# Side-chain changes in a minibinder against Cx9C motif-containing protein 4

The target is mitochondrial Cx9C motif-containing protein 4 from leotiomyceta.

Target sequence: MPSFHTKKRFSLTTAQAPKDDITTDPPCHPRACAIQNCIQKNNYDESKCKAEIDALYECCNAFYEKNGDAAKTVSCPKANLLRLKMRQLAQEKASK

Starting binder sequence: SEEEARKEGRKRKKSALKVAKANGLSEKEVRELAEEAYEDLKEYVKSTGHEGEPFEQHLPLLLRKFLLKVIFSN

Structure prediction before any mutation:
């Protein structure tokens, strides 16, 4: 039985609820922490941490949708780069 | 606390450099990303009013930003 100990009402995965993290200080901080932990656990192989990276992208997208593209957080790439990365991810999933 | 921050910063720096090597970034590209992360952190510290704290308290965040920039460069 999987155990979910955080804001599970909006998501049932361990990498989820990215929109709820736009109010942290800095915004999206928990998603950035998850990437770091995953990288350290997986011998610095970012390909094993795609779910955590995707969760950060979703949080950053929600952050920019609420606050505008000129807003900043140390947890997120600039909005233009974020959109490029999210498009690349969507293309990757579609080509499989 | 400062000692814990430095230890965590070294771990994050090691992680970022290993990921950068795996992604084939040049030394110049790595330096540029680190400089960007440092500038981003300075703006964050200023905007949140933390200028009076020892900079070492911010090292974990700096090196996390660096790691994220390396990941986003891929």
């Amino acid at each position: 039985m999987p155990s979910f100990h955080t804001k599970k009402r909006f998501s049932l995965t361990t990498a989820q609820a990215p929109k709820d993290d736009i109010t942290t200080d800095p915004p999206c901080h928990p998603r950035a922490c998850a990437i770091q932990n995953c990288i350290q656990k997986n011998n610095y192989d970012e390909s094993k941490c795609k779910a955590e990276i995707d969760a950060l992208y979703e949080c950053c997208n929600a952050f920019y949708e609420k606050n505008g593209d000129a807003a900043k957080t140390v947890s997120c790439p600039k909005a233009n780069l974020l959109r490029l990365k999210m498009r690349q991810l969507a293309q990757e999933k579609a080509s499989k | 606390s400062e000692e814990e921050a430095r230890k965590e910063g070294r771990k994050r720096k090691k992680s970022a450099l290993k990921v950068a090597k795996a992604n084939g970034l040049s030394e110049k590209e790595v330096r540029e990303l680190a400089e960007e992360a440092y500038e981003d952190l300075k703006e964050y510290v200023k905007s949140t009013g933390h200028e009076g704290e020892p900079f070492e308290q911010h090292l974990p965040l700096l090196l996390r930003k660096f790691l994220l920039k390396v990941i986003f460069s891929n």

All structures and outcomes described here are computed predictions, and binding has not been measured.

1. The first candidate changes binder Tyr44 to Phe in helix 2, where the tyrosine hydrogen-bonds to target Asp25 and rests against target Pro26 and Val74. This is expected to hurt greatly. The binder is no longer placed with confidence, possibly because phenylalanine lacks the hydroxyl that suits this partly polar site.

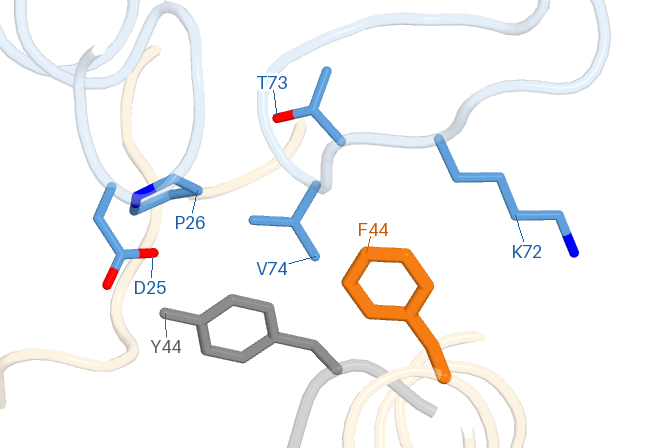
Binder Tyr44 (gray) to Phe (orange), overlaid on the earlier pose, with target Asp25, Pro26 and Val74 in blue. Each close-up shows one of several predicted models, with close polar atoms joined by dashes; a bond that most other predictions lack is treated as absent in the text.

2. In binder helix 1, Arg12 to Gln replaces a residue that touches and hydrogen-bonds to target Gln36. Little difference is expected, and the starting design is retained. Glutamine keeps both interactions, and binder Leu68 gains contact with target Leu56. The positive charge at position 12 therefore appears dispensable.

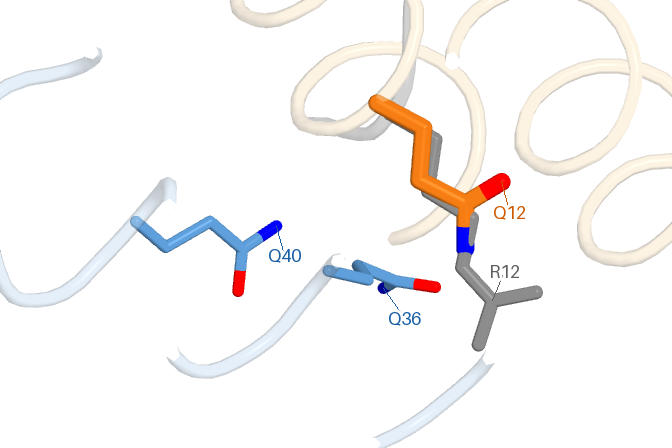
Binder Arg12 to Gln, with target Gln36 and Gln40.

3. Leu67 to Gln alters binder helix 3 where the leucine lies against target Gln36. The change is expected to hurt. No reliable arrangement of the complex emerges, and a polar amide may cover the target's helix less well than leucine does.

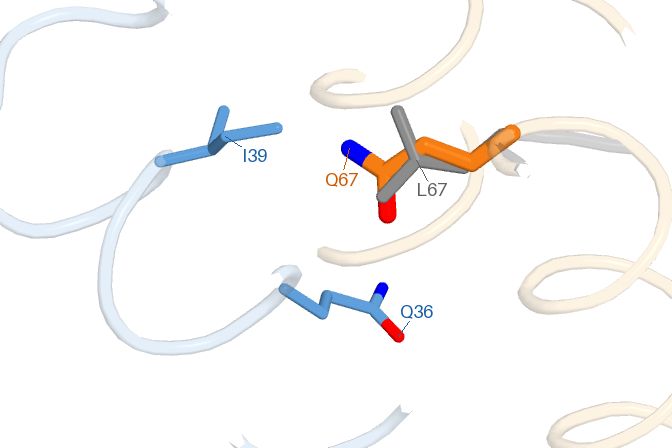
Binder Leu67 to Gln, with target Gln36 and Ile39.

4. Binder Leu67 to Ser puts a small hydroxyl-bearing residue at the same contact with target Gln36. It is expected to hurt severely. The binder's position becomes uncertain, plausibly because serine gives up both bulk and nonpolar surface.

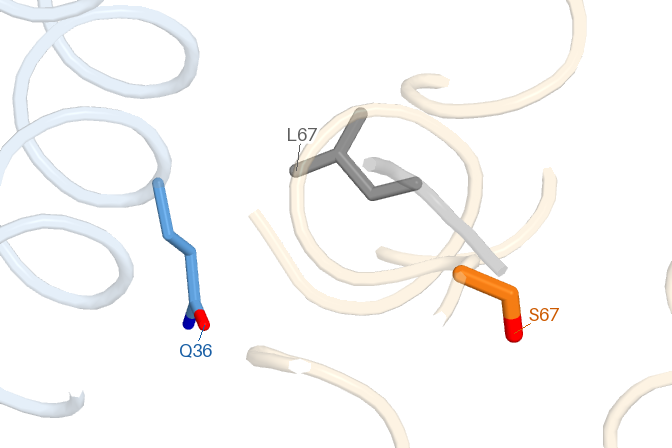
Binder Leu67 to Ser, overlaid on the earlier pose beside target Gln36.

5. Ile71 to Lys introduces a charge in binder helix 3, where the isoleucine meets target Ile53. This is expected to hurt considerably. New contacts cannot be assigned reliably, but a charged amine is probably a poor partner for that hydrocarbon side chain.

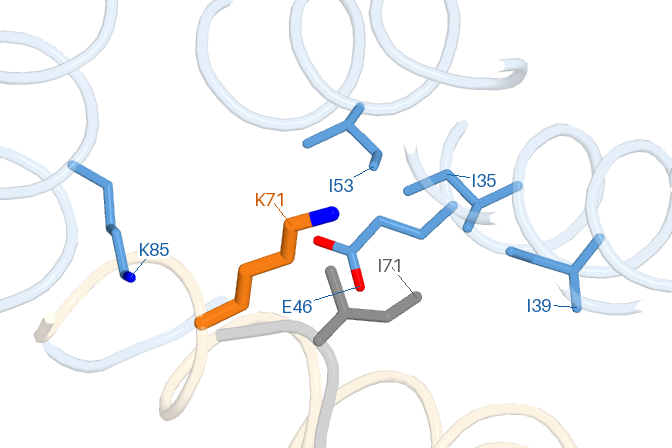
Binder Ile71 to Lys, overlaid on the earlier pose near target Ile35, Ile39, Glu46 and Ile53.

6. Binder Leu67 to Glu exchanges the leucine touching target Gln36 for an acid. The exchange is expected to hurt badly, and it leaves the docking unresolved. The likely cost is that of partly burying a carboxylate where a nonpolar group sat.

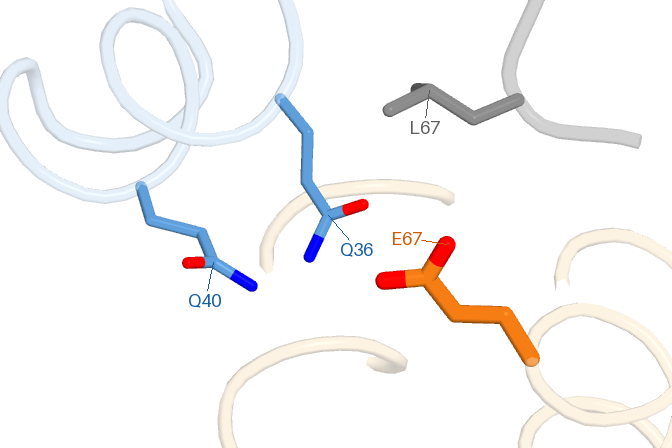
Binder Leu67 to Glu, overlaid on the earlier pose near target Gln36 and Gln40.

7. With binder Ile71 to Asn, a neutral amide replaces the side chain that contacts target Ile53. This is expected to hurt greatly, and no dependable placement results. Since lysine fares similarly, the loss of hydrophobic packing is a likelier cause than charge alone.

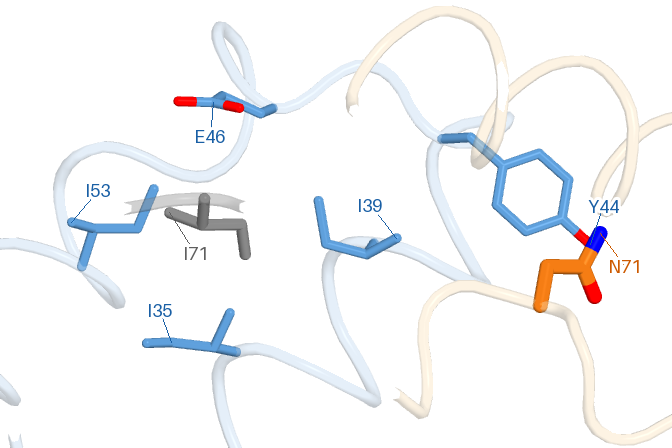
Binder Ile71 to Asn, overlaid on the earlier pose near target Ile35, Ile39 and Ile53.

8. Leu61 to Lys changes a residue of binder helix 3 that leans on Val74 in a target loop. Lysine is expected to hurt here. The modelled complex is too uncertain to give contacts, though valine presumably favors a nonpolar neighbor.

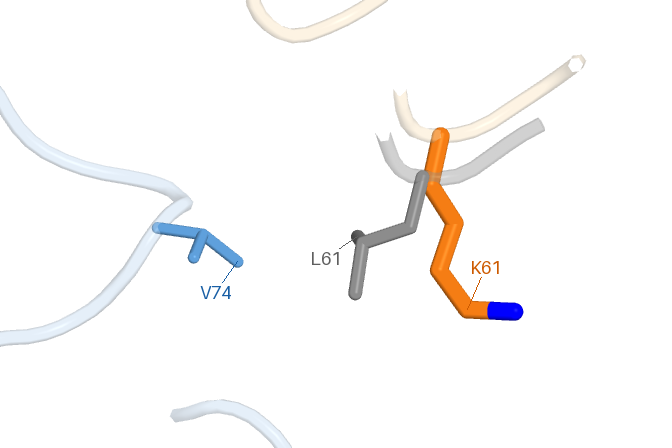
Binder Leu61 to Lys, with target Val74.

9. Leu68 to Tyr enlarges a side chain of binder helix 3 that sits against target Ile35 and Ser75. The change is expected to hurt substantially. The binder has no well-defined position, perhaps because the rigid phenol ring does not fit the space that leucine occupies.

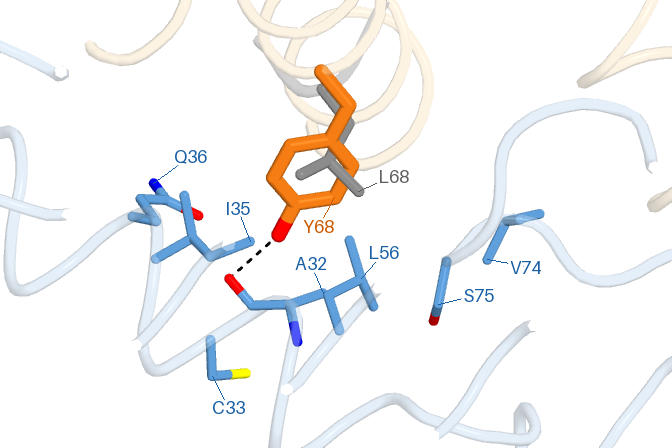
Binder Leu68 to Tyr, with target Ala32, Ile35, Leu56 and Ser75.

10. Binder Tyr44 to Lys replaces the residue that meets target Asp25, Pro26 and Val74. It is expected to hurt severely, with the docking left in doubt. Lysine could in principle pair with the aspartate, but this result and that for phenylalanine suggest that the site prefers a ring and a hydroxyl together.

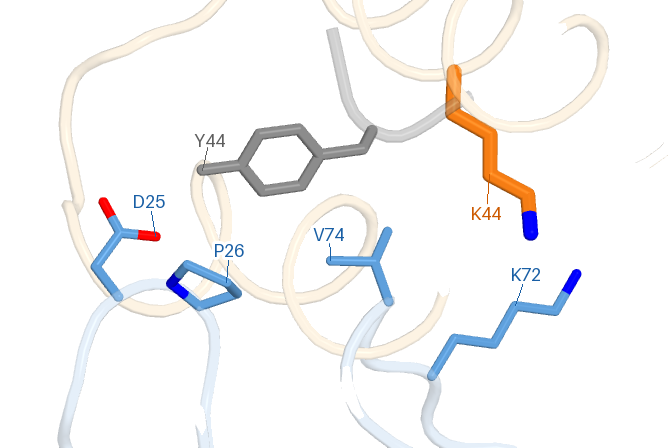
Binder Tyr44 to Lys, overlaid on the earlier pose near target Asp25, Pro26 and Val74.

11. In binder helix 2, Glu43 to Pro changes the residue that forms a salt bridge with target Lys72. This is expected to hurt. No trustworthy pose is obtained. Proline cannot pair with the lysine and tends to distort helices, and either property may contribute.

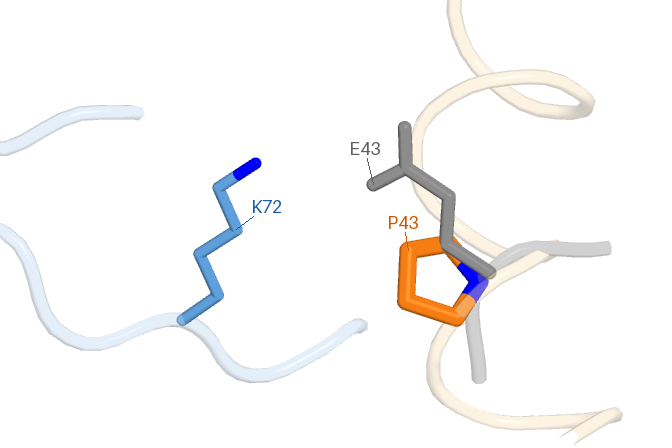
Binder Glu43 to Pro, overlaid on the earlier pose beside target Lys72.

12. Binder Glu43 to Met puts an uncharged, flexible side chain in place of the partner of target Lys72. Methionine is also expected to hurt, and the placement is again unreliable. Because methionine suits helices well, the missing salt bridge is the simplest explanation for both changes at this position.

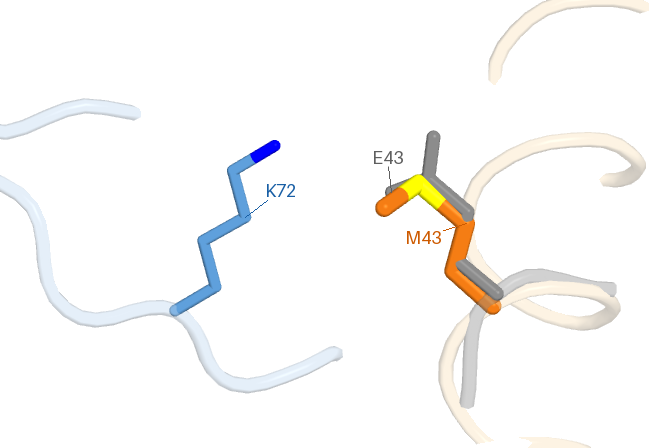
Binder Glu43 to Met, with target Lys72.

13. Leu63 to Met changes a residue of binder helix 3 that makes no consistent contact with the target. It is expected to help greatly, and this candidate becomes the best design so far. Methionine makes no lasting contact either, and two hydrogen bonds disappear: binder Glu8 with target Gln36, and binder Tyr44 with target Asp25. The contacts do not explain the gain, which might arise from packing within the binder. The bond to Asp25 also seems not to be the whole of that tyrosine's value.

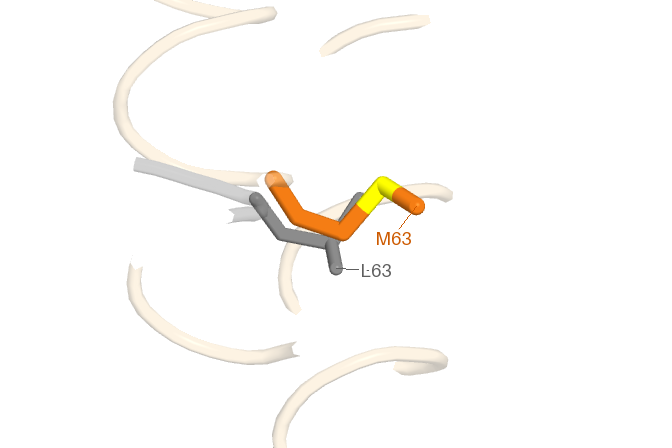
Binder Leu63 to Met, with no target residue near enough to be drawn.

14. On the design carrying Met63, Ser15 to Trp alters binder helix 1, where the serine now hydrogen-bonds to target Gln40 and touches target Tyr44. The change is expected to hurt badly. Tryptophan contacts both residues but makes no hydrogen bond. Elsewhere, binder Tyr44 and Phe72 gain packing against target Pro26 and Lys85, respectively. Along helix 1, however, binder Arg12 and Val19 lose their packing against target Gln36 and Ile39, and binder Asn23 loses its hydrogen bond to target Glu46. The bulky indole probably props this helix away from the target.

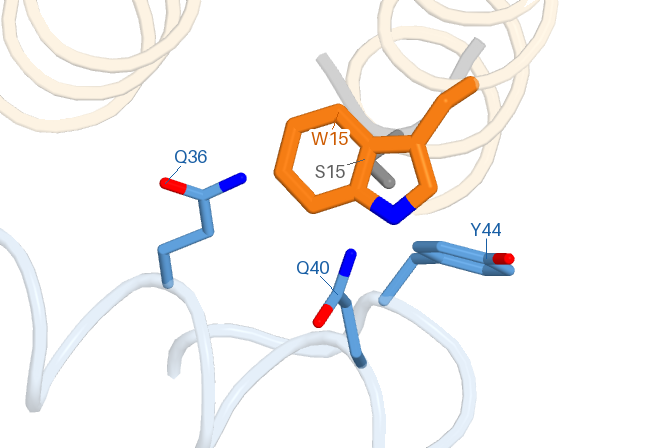
Binder Ser15 to Trp, with target Gln36, Gln40 and Tyr44.

15. Arg64 to Gln shortens a side chain of binder helix 3 that hydrogen-bonds to target His29 and Gln36 and lies against target Ala32. This is expected to help considerably, and Gln64 joins Met63 in the best design so far. Glutamine keeps all of these interactions. Binder Tyr44 regains its hydrogen bond to target Asp25, while binder Leu68 loses contact with target Ile35. A compact, neutral amide may satisfy the same partners without the cost of confining a long, charged side chain.

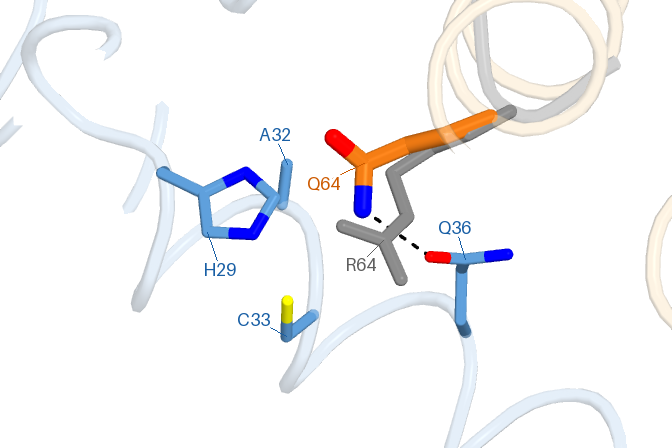
Binder Arg64 to Gln, with target His29, Ala32, Cys33 and Gln36.

16. With Met63 and Gln64 in place, binder Leu67 to Asn revisits the contact with target Gln36. Asparagine is expected to hurt severely, and the complex is no longer confidently modelled. Every polar replacement tried here fares poorly, which suggests a need for nonpolar bulk even though the target partner is itself polar.

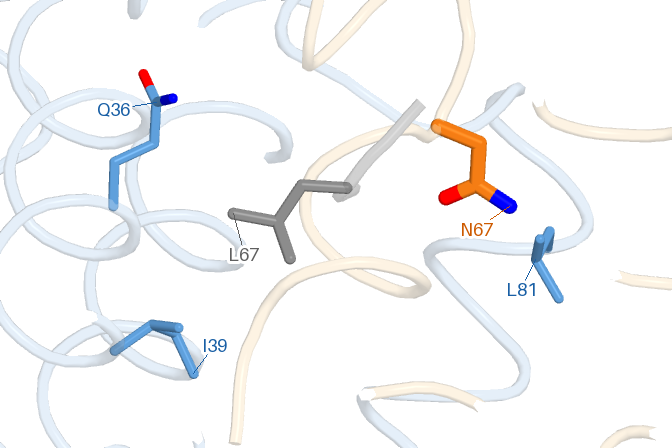
Binder Leu67 to Asn, overlaid on the earlier pose near target Gln36, Ile39 and Leu81.

17. Binder Leu61 to His sets an imidazole ring where leucine touches target Val74. The change is expected to hurt greatly. Histidine gives up that contact and only grazes target Pro26 and His29. As with lysine, a more polar side chain seems unable to reproduce the fit of leucine.

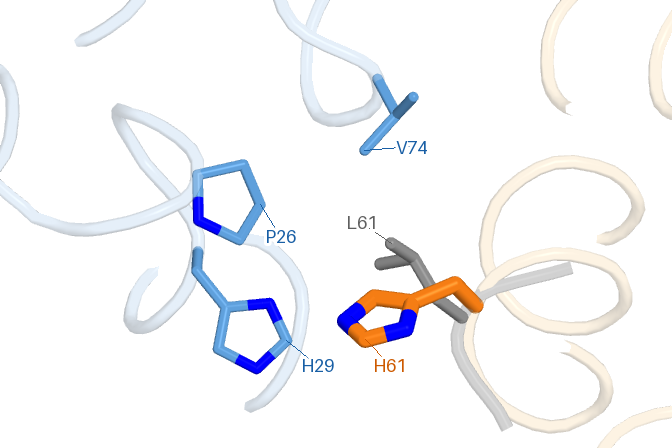
Binder Leu61 to His, with target Pro26, His29 and Val74.

18. Lys65 to Ile changes a residue of binder helix 3 that hydrogen-bonds to the backbone of target Val74 and Cys76 and also rests on that valine. It is expected to help and is carried forward. Isoleucine keeps the valine contact without the hydrogen bonds. Binder Tyr44 and Leu68 gain packing against target Asp25 and Ala32, respectively, while binder Glu43 and Leu61 lose packing against target Lys72 and Val74. Covering the valine with a branched hydrocarbon may be worth more than hydrogen bonds for which water competes.

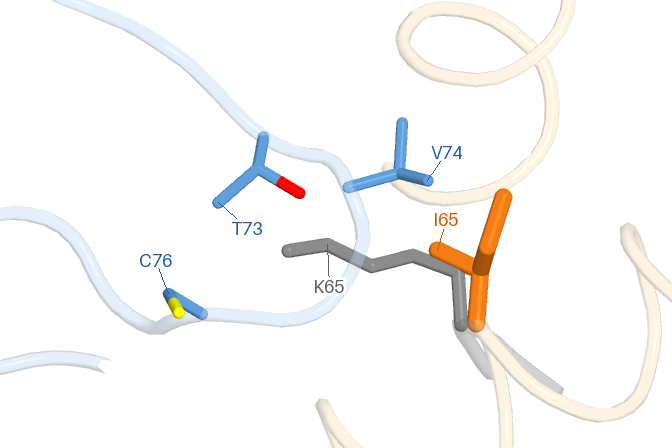
Binder Lys65 to Ile, with target Thr73, Val74 and Cys76.

The best design overall combines Leu63 to Met, Arg64 to Gln and Lys65 to Ile. Together these are expected to help greatly relative to the start, and the interface is predicted with confidence.

Final binder sequence: SEEEARKEGRKRKKSALKVAKANGLSEKEVRELAEEAYEDLKEYVKSTGHEGEPFEQHLPLLMQIFLLKVIFSN

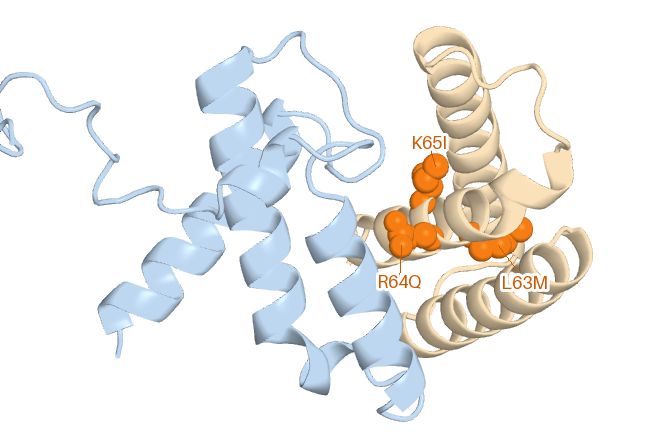
The final complex, with the target in pale blue, the binder in pale orange, and binder Met63, Gln64 and Ile65 as orange spheres.

The predictions favor a binder whose helix 3 presents a largely nonpolar face: Ile65 against target Val74, Leu67 against target Gln36, Leu68 against target Ala32 and Ser75, and Ile71 against target Ile53. Binder Phe72, which is not varied, extends this face to target Leu56, Tyr57 and Pro77. The same helix does best with a neutral amide at position 64 to hydrogen-bond to target His29, and with Leu61 and Met63, although neither makes steady target contact in the final model.

In binder helix 2, the predictions favor an acid at position 43 for target Lys72 and tyrosine at position 44 for target Asp25, Pro26 and Val74. Helix 1 accepts arginine or glutamine at position 12 and appears to need a small residue at position 15, beside target Tyr44. They disfavor polar or charged residues at binder positions 61, 67 and 71, large aromatic rings at 15 and 68, and the loss of binder Glu43 or Tyr44.